Side-chain changes in a minibinder against the polyisoprenoid-binding protein YceI

The starting design is a 63-residue, three-helix minibinder that lies against strands, loops and a helical segment of YceI from Spirosomataceae. All structures and binding effects described here are model predictions, not experimental findings.

Target sequence: MKNTFKAFIILLFSSFTVFAQNWTPTTGSVKFSLKMLGVSVDGKLGGIKANLKFDNNVPTSVYASVDSKTVDTDNSLRDSHLKEKPEFFQPEKYPTIVMNSKSINKTSKGYEGLFDVTIKGITKAVKVPFTFTENGTTGTFNGQFTIDRTDWKFGGNTFGMGDDVKVNISLNVKK

Starting design: SLSSEEIVEILEKMAKDFVEKYAKDNDGKLSKELVKKFKAEVMDYAKKHGLDEDKVAEILEFL

Predicted structure:
């Protein structure tokens, strides 16, 4: 009776050792847009790194970074100014831009995360609506949000530069 | 002479009119060719109306 019950419990626990799959980052994009004199200026950031945690394919933690030196606005003179002028990226001093989830809640359209976003050593909380879509052994994060660059003192009082920066993030993952 | 803020107001009106004419309903997006055209029109305007051309060029730098 006692030995048979112990063997049954061990077999049941062995059957439950199959874990939820870990999702590993593969490729992604970070795109941004702001207005200059009311005209759109688009850019991207690369060197994307992420650390992700899941519970049964539900994201519970998201950490992501980009390399500030990779800024590309499709204009080499503008990119040089964005990297060299002290009011902008300053990649030698601030090599990464980071977002780190504080909490993630399910919504009707997917998820909403409260993220600490660090730019130029300044950390601000940003609410980020996002989705996580599965397709077999692959998955994709998509998030869109708007920030006010002046909250991070980014770009100072550059005349004609709009304060709002639209951000679009896509991150592919695999099991 | 005009302040940087006053120059920006003029240039923003010119940009709005330019977008309306050449890129209507495109969320303020201009092609590289149209950006060059716009910058040239702004510099010609600045010369004709005696605006500080160096200040105008500085503002256009990030476009």
């Amino acid at each position: 009776m006692k030995n048979t019950f112990k063997a049954f419990i061990i077999l049941l626990f062995s059957s439950f050792t199959v874990f939820a799959q870990n999702w590993t980052p593969t490729t992604g994009s970070v795109k941004f847009s702001l207005k200059m004199l009311g005209v759109s200026v688009d850019g991207k950031l690369g060197g994307i790194k992420a650390n992700l945690k899941f519970d049964n394919n539900v994201p519970t933690s998201v950490y992501a970074s980009v390399d500030s030196k990779t800024v590309d606005t499709d204009n080499s003179l503008r990119d040089s100014h964005l990297k060299e002028k002290p009011e902008f990226f300053q990649p030698e001093k601030y090599p990464t831009i980071v977002m780190n989830s504080k909490s993630i809640n399910k919504t009707s359209k997917g998820y909403e995360g409260l993220f600490d976003v660090t730019i130029k050593g300044i950390t601000k909380a940003v609410k980020v609506p996002f989705t996580f879509t599965e397709n077999g052994t692959t998955g994709t994060f998509n998030g869109q949000f708007t920030i006010d660059r002046t909250d991070w003192k980014f770009g100072g009082n550059t005349f004609g530069m709009g304060d709002d920066v639209k951000v679009n993030i896509s991150l592919n993952v695999k099991k | 002479s005009l302040s940087s803020e006053e120059i920006v107001e003029i240039l923003e009106k010119m940009a709005k009119d330019f977008v309306e004419k050449y890129a209507k309903d495109n969320d303020g997006k201009l092609s590289k060719e149209l950006v060059k055209k716009f910058k040239a029109e702004v510099m010609d305007y600045a010369k004709k109306h005696g605006l500080d051309e160096d200040k105008v060029a500085e503002i256009l730098e990030f476009l």

The binder's first helix rests on target Leu37, Phe159 and Gly160. The following loop pairs with the target backbone at Ser40 and forms salt bridges to Lys35 and Asp42, while binder Lys32 reaches target Asp74. At the C-terminus, binder Glu61, Phe62 and Leu63 meet the target around Met36, Arg78 and His81. Each variant is made from, and compared with, the best design so far, called the parent sequence.

Variant 1. Changing Leu11 to Gly, Asp27 to Phe and Lys29 to Met is predicted to be strongly deleterious. No reliable binding mode emerges. In the parent, Leu11 packs against target Leu37, and the two loop residues form salt bridges with target Lys35 and Asp42. The replacements remove that hydrophobic side chain and both charges, and any of these losses could matter.

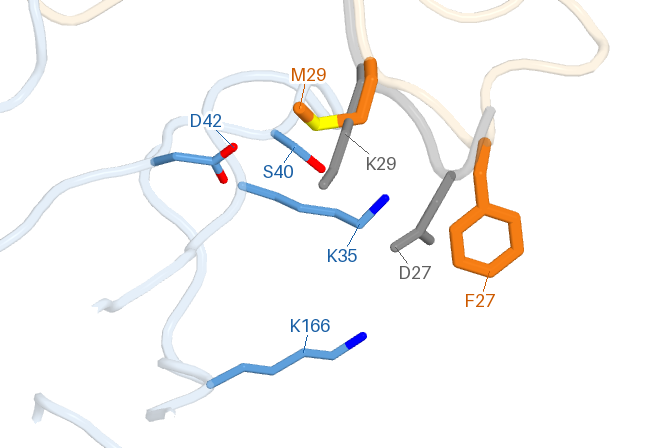
Asp27 to Phe and Lys29 to Met near target Lys35, Ser40 and Asp42, with old side chains gray, new ones orange and target residues blue. The close-ups each come from a single predicted structure, whose polar contacts are dashed; the text goes by what most predictions agree on, which may be fewer bonds.

Variant 2. With Gly28 to Ile and Phe62 to Glu, the modelled interface deteriorates sharply. Ile28 keeps the backbone bond to target Ser40 and adds packing on Lys35. Glu62 gains polar contacts with target His81 and Lys85 but gives up the ring's packing on Arg78, Leu82, Thr158 and Met161, and binder Glu61 loses its hydrogen bond to His81. A carboxylate probably suits this largely hydrophobic pocket poorly.

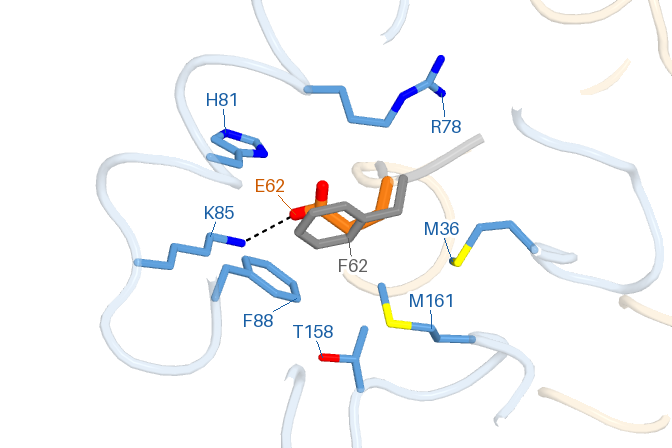
Phe62 to Glu, with target Met36, Arg78, His81, Lys85 and Phe88.

Variant 3. Leu11 to Asn and Leu63 to Gly are together expected to reduce affinity greatly. The binder's placement becomes uncertain. Leu11 in the first helix covers target Leu37, and the terminal Leu63 covers target Met36 and Val39. Neither a polar amide nor glycine is likely to replace that nonpolar packing.

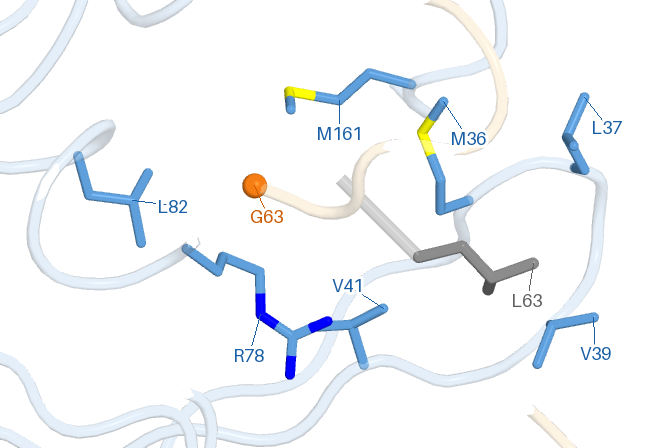
Leu63 to Gly near target Met36, Val39 and Arg78, with the variant laid onto the parent's pose.

Variant 4. Lys29 to Arg with Phe62 to Lys is expected to hurt severely, and no dependable complex is obtained. Arginine conserves the charge that faces target Asp42. The likelier cause is therefore Lys62, which offers a flexible cation in place of a ring, beside target Arg78 and Lys85.

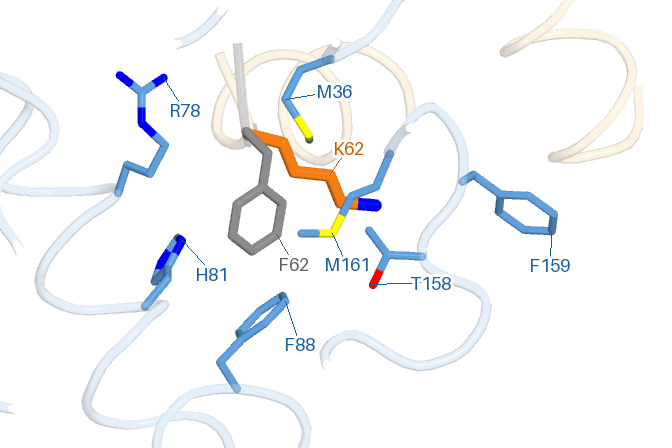
Phe62 to Lys, with target Met36, Arg78, His81 and Phe88.

Variant 5. Ser4 to Arg and Leu60 to Ile are predicted to be neutral as a pair. Arg4, at the start of the first helix, packs on target Phe159 as serine does, and either residue at position 60 only grazes target Leu37. Binder Phe62 loses packing on target His81 and Thr158 without evident net cost. The parent sequence is retained.

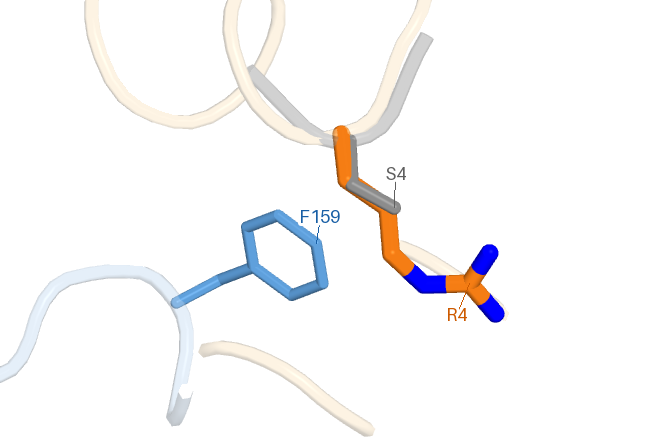
Ser4 to Arg beside target Phe159.

Variant 6. On changing Ser4 to Met, Glu12 to Lys and Gly28 to Asp, the modelled interface improves. Met4 and Lys12 keep their predecessors' contacts with target Phe159 and Leu37, respectively. Asp28 preserves the backbone bond to target Ser40 and adds a salt bridge to Lys35. This charge pair is a plausible source of the gain, although it is not tested alone. All three changes enter the parent sequence.

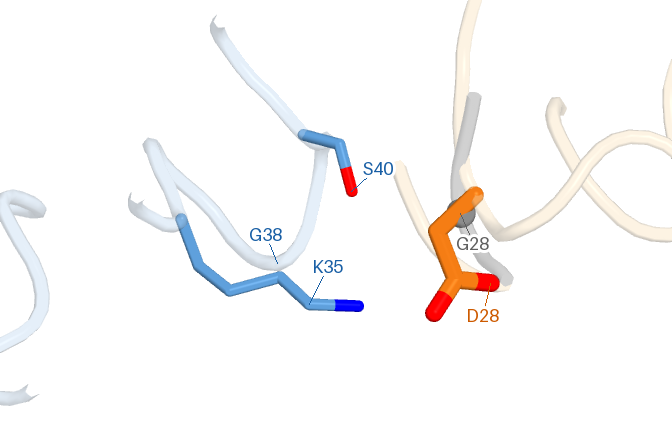
Gly28 to Asp, with target Lys35, Gly38 and Ser40.

Variant 7. Leu11 to Lys combined with Glu58 to Leu is predicted to be highly deleterious. The binder finds no convincing position. Glu58 has no persistent target contact to lose, whereas Lys11 would bring a charge to the spot that packs on target Leu37. Position 11 is thus the stronger suspect, though an effect of Leu58 on the third helix remains possible.

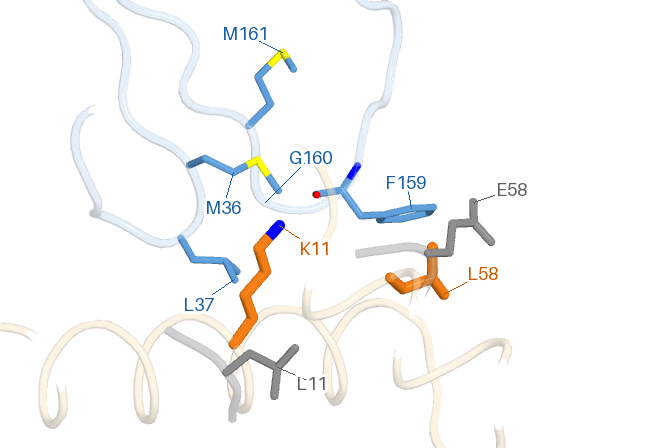
Leu11 to Lys and Glu58 to Leu near target Met36, Leu37 and Phe159, with the variant laid onto the parent's pose.

Variant 8. Met4 to His and Ala15 to Ser are expected to lower affinity substantially. His4 still packs on target Phe159. Ala15 lightly brushes target Leu37 and Val39, and Ser15 makes a hydrogen bond to the Leu37 backbone. These contacts do not explain the decline, although a hydroxyl may be costly to bury in such nonpolar surroundings.

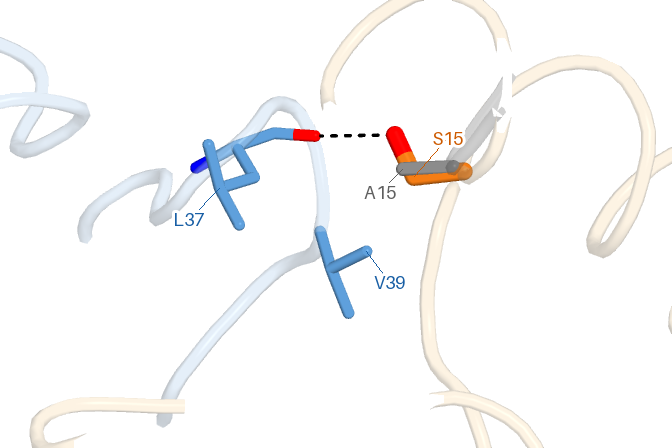
Ala15 to Ser, with target Leu37 and Val39.

Variant 9. Val8 to Ala and Lys29 to His leave predicted binding about the same. The smaller Ala8 stays on target Phe159 but no longer reaches Gly160. His29 trades the salt bridge with target Asp42 for a hydrogen bond and packs on Ser40 and Asp42. Both may be tolerated, or their effects may cancel. Neither is carried forward.

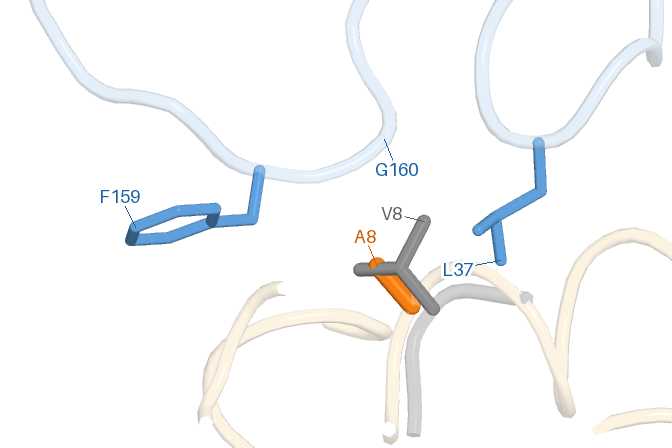
Val8 to Ala, with target Leu37, Phe159 and Gly160.

Variant 10. The modelled interface deteriorates markedly with Val8 to Lys and Phe38 to Leu. Lys8 contacts target Phe159 but not Gly160, and the faint contact of position 38, in the second helix, shifts from target Leu37 to Val39. Binder Met4 and Glu5 leave Phe159, and Leu11 leaves Leu37. This suggests a displaced first helix, for which new packing by binder Asp28 and Ile59 does not compensate.

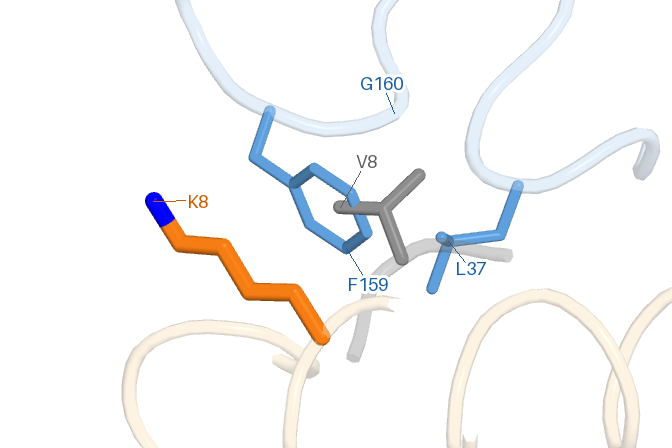
Val8 to Lys, with target Leu37, Phe159 and Gly160.

Variant 11. Changing Glu61 to Leu, Phe62 to Ile and Leu63 to Tyr is expected to hurt considerably. Leu61 cannot form the salt bridge to target Lys85 and holds His81 only through its backbone. Ile62 reaches just Met36 and Gly160 of the target. Tyr63 finds new hydrogen bonds to target Met36 and Asn75, but the backbone bonds from positions 62 and 63 to Arg78 disappear. The C-terminus appears to slip out of its pocket.

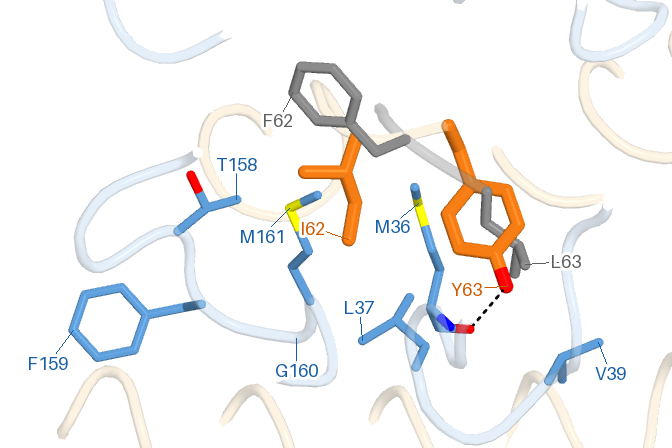
Phe62 to Ile and Leu63 to Tyr, with target Met36, Leu37, Val39 and Gly160.

Variant 12. Lys29 to Arg together with Phe62 to Trp is expected to enhance affinity. Arg29 keeps the salt bridge to target Asp42 and adds packing on Ser40. Trp62 retains the parent's pocket contacts and also packs on target Arg78 and Leu82, so the larger ring probably fills the site more completely. Binder Glu61 gains target Leu77 but loses its Lys85 salt bridge. Both changes join the parent sequence, with their separate contributions unresolved. The presence of Arg29 here also points to Lys62 as the liability in variant 4.

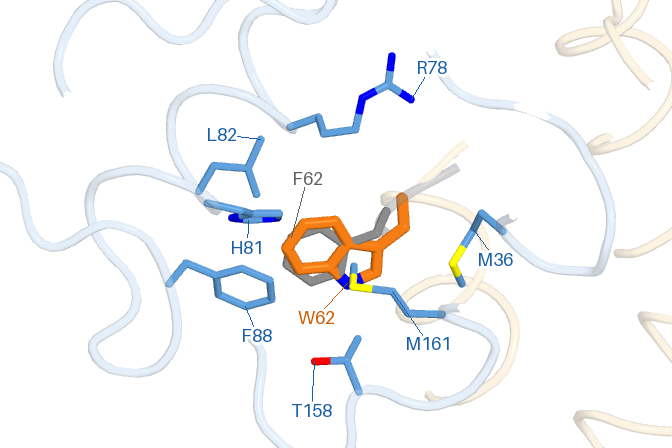
Phe62 to Trp, with target Met36, Arg78, His81, Leu82 and Phe88.

Variant 13. Lys32 to His, Glu61 to Tyr and Leu63 to Arg are jointly predicted to be very deleterious. No credible docking results. In the parent, these positions supply a salt bridge to target Asp74, a hydrogen bond to His81 and packing on Met36 and Val39, respectively. Histidine is short and mostly uncharged, and Arg63 would place a cation near target Arg78, so several causes are plausible.

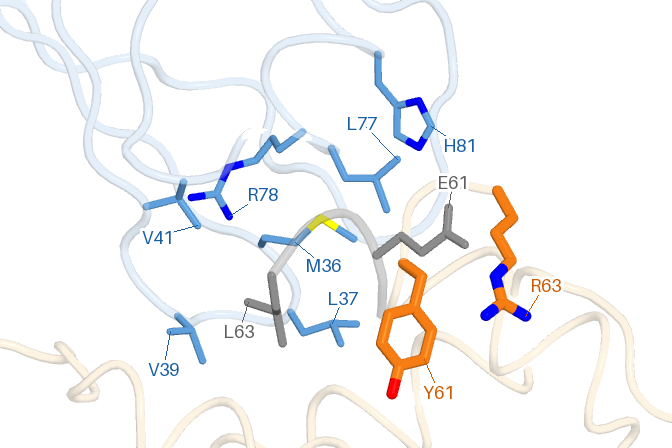
Leu63 to Arg and Glu61 to Tyr near target Met36, Val39, Arg78 and His81, with the variant laid onto the parent's pose.

Variant 14. Leu11 to Ile with Trp62 to Ala is expected to reduce affinity. Ile11 still packs on target Leu37. Ala62 keeps the backbone bond to target Arg78 but packs only on Met36, and the vacated pocket probably accounts for much of the loss. The decline is milder than in the variants with Glu62 or Lys62, although the parent and accompanying changes differ.

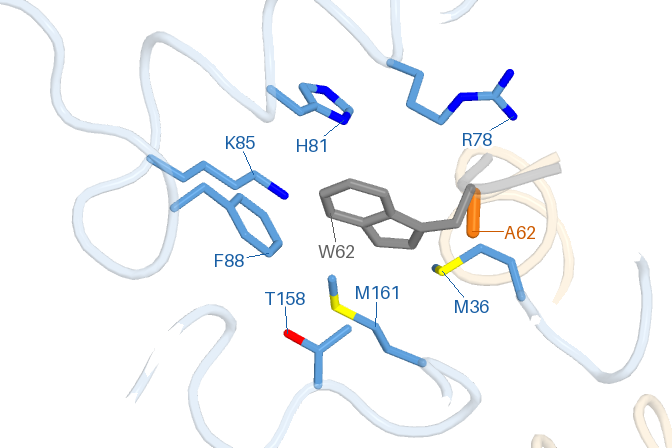
Trp62 to Ala, with target Met36, Arg78, His81 and Phe88.

Variant 15. After Val8 to Ile, Leu11 to Ile and Leu60 to Glu, the modelled interface deteriorates greatly. Ile8 keeps target Phe159 but loses Gly160, Ile11 leaves Leu37, and Glu60 has no lasting target contact. Binder Met4, Glu5 and Lys12 also lose their packing, again suggesting a shifted first helix. Since Ile11 reaches Leu37 in variant 14, extra bulk at position 8 or the charge at position 60 may be involved.

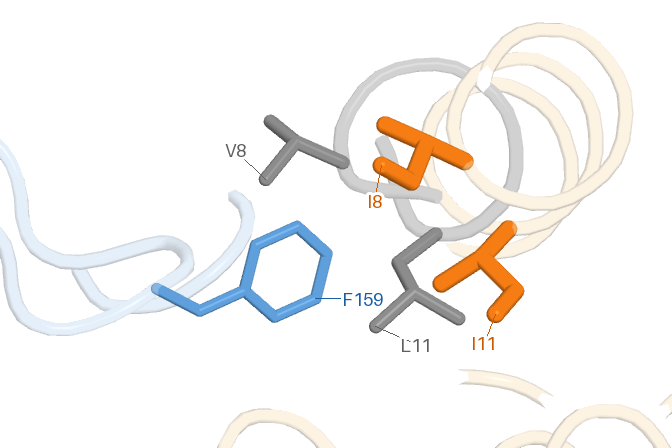
Val8 to Ile and Leu11 to Ile near target Phe159, with the old binder laid onto the new pose.

Variant 16. Val8 to Glu and Lys32 to His are expected to hurt badly. His32 forfeits the salt bridge to target Asp74. Glu8 sets a charge against target Phe159 and loses Gly160, while binder Glu5 leaves Phe159. Ala8 also loses Gly160 in a neutral variant, so side-chain size or the broken salt bridge is the likelier explanation.

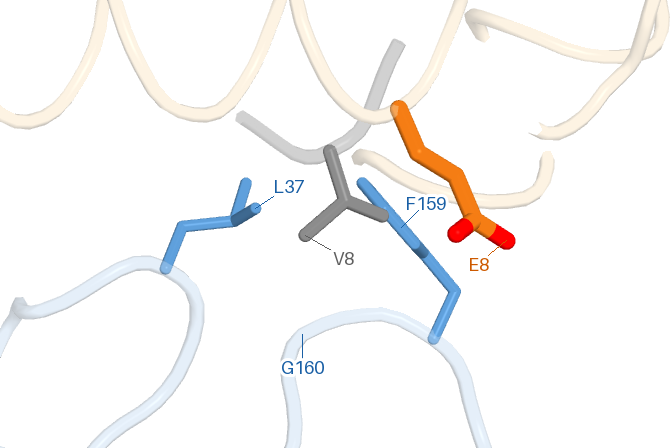
Val8 to Glu, with target Leu37, Phe159 and Gly160.

The best design overall is variant 12, which carries Ser4 to Met, Glu12 to Lys, Gly28 to Asp, Lys29 to Arg and Phe62 to Trp. It is predicted to bind far better than the starting design, with a confidently modelled interface.

Final design: SLSMEEIVEILKKMAKDFVEKYAKDNDDRLSKELVKKFKAEVMDYAKKHGLDEDKVAEILEWL

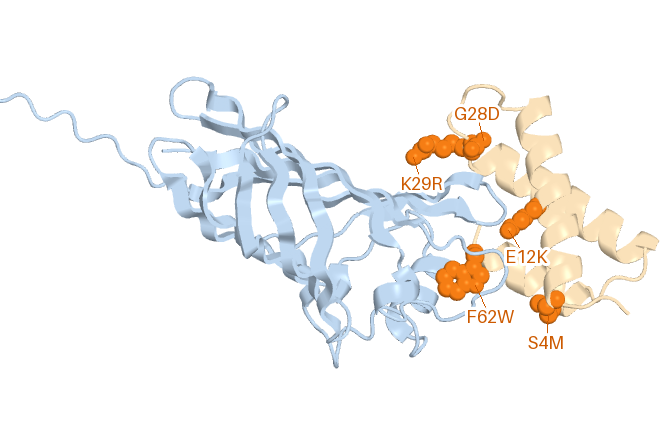
The final complex, with the target pale blue, the binder pale orange and side chains that differ from the start as orange spheres.

Every variant combines changes, so preferences at single positions are inferences. The predictions favor a large aromatic residue at binder position 62, Trp in the best design, filling the pocket lined by target Met36, Arg78, His81, Leu82, Phe88 and Met161. Beside it, they favor Leu63 on target Met36 and Val39, with the backbone bonds to Arg78 intact. The first helix is best served by a small nonpolar residue at position 8 against target Phe159, and by Leu11 and Ala15 against Leu37.

At the polar margin, the predictions favor complementary charges: Asp28 for target Lys35, Arg29 for Asp42 and Lys32 for Asp74, with the loop backbone paired to Ser40. They disfavor charged or smaller residues at position 62, residues larger than valine at position 8, and glycine, polar or charged residues in place of Leu11 or Leu63. New hydrogen bonds are not expected to make up for lost hydrophobic packing at this site.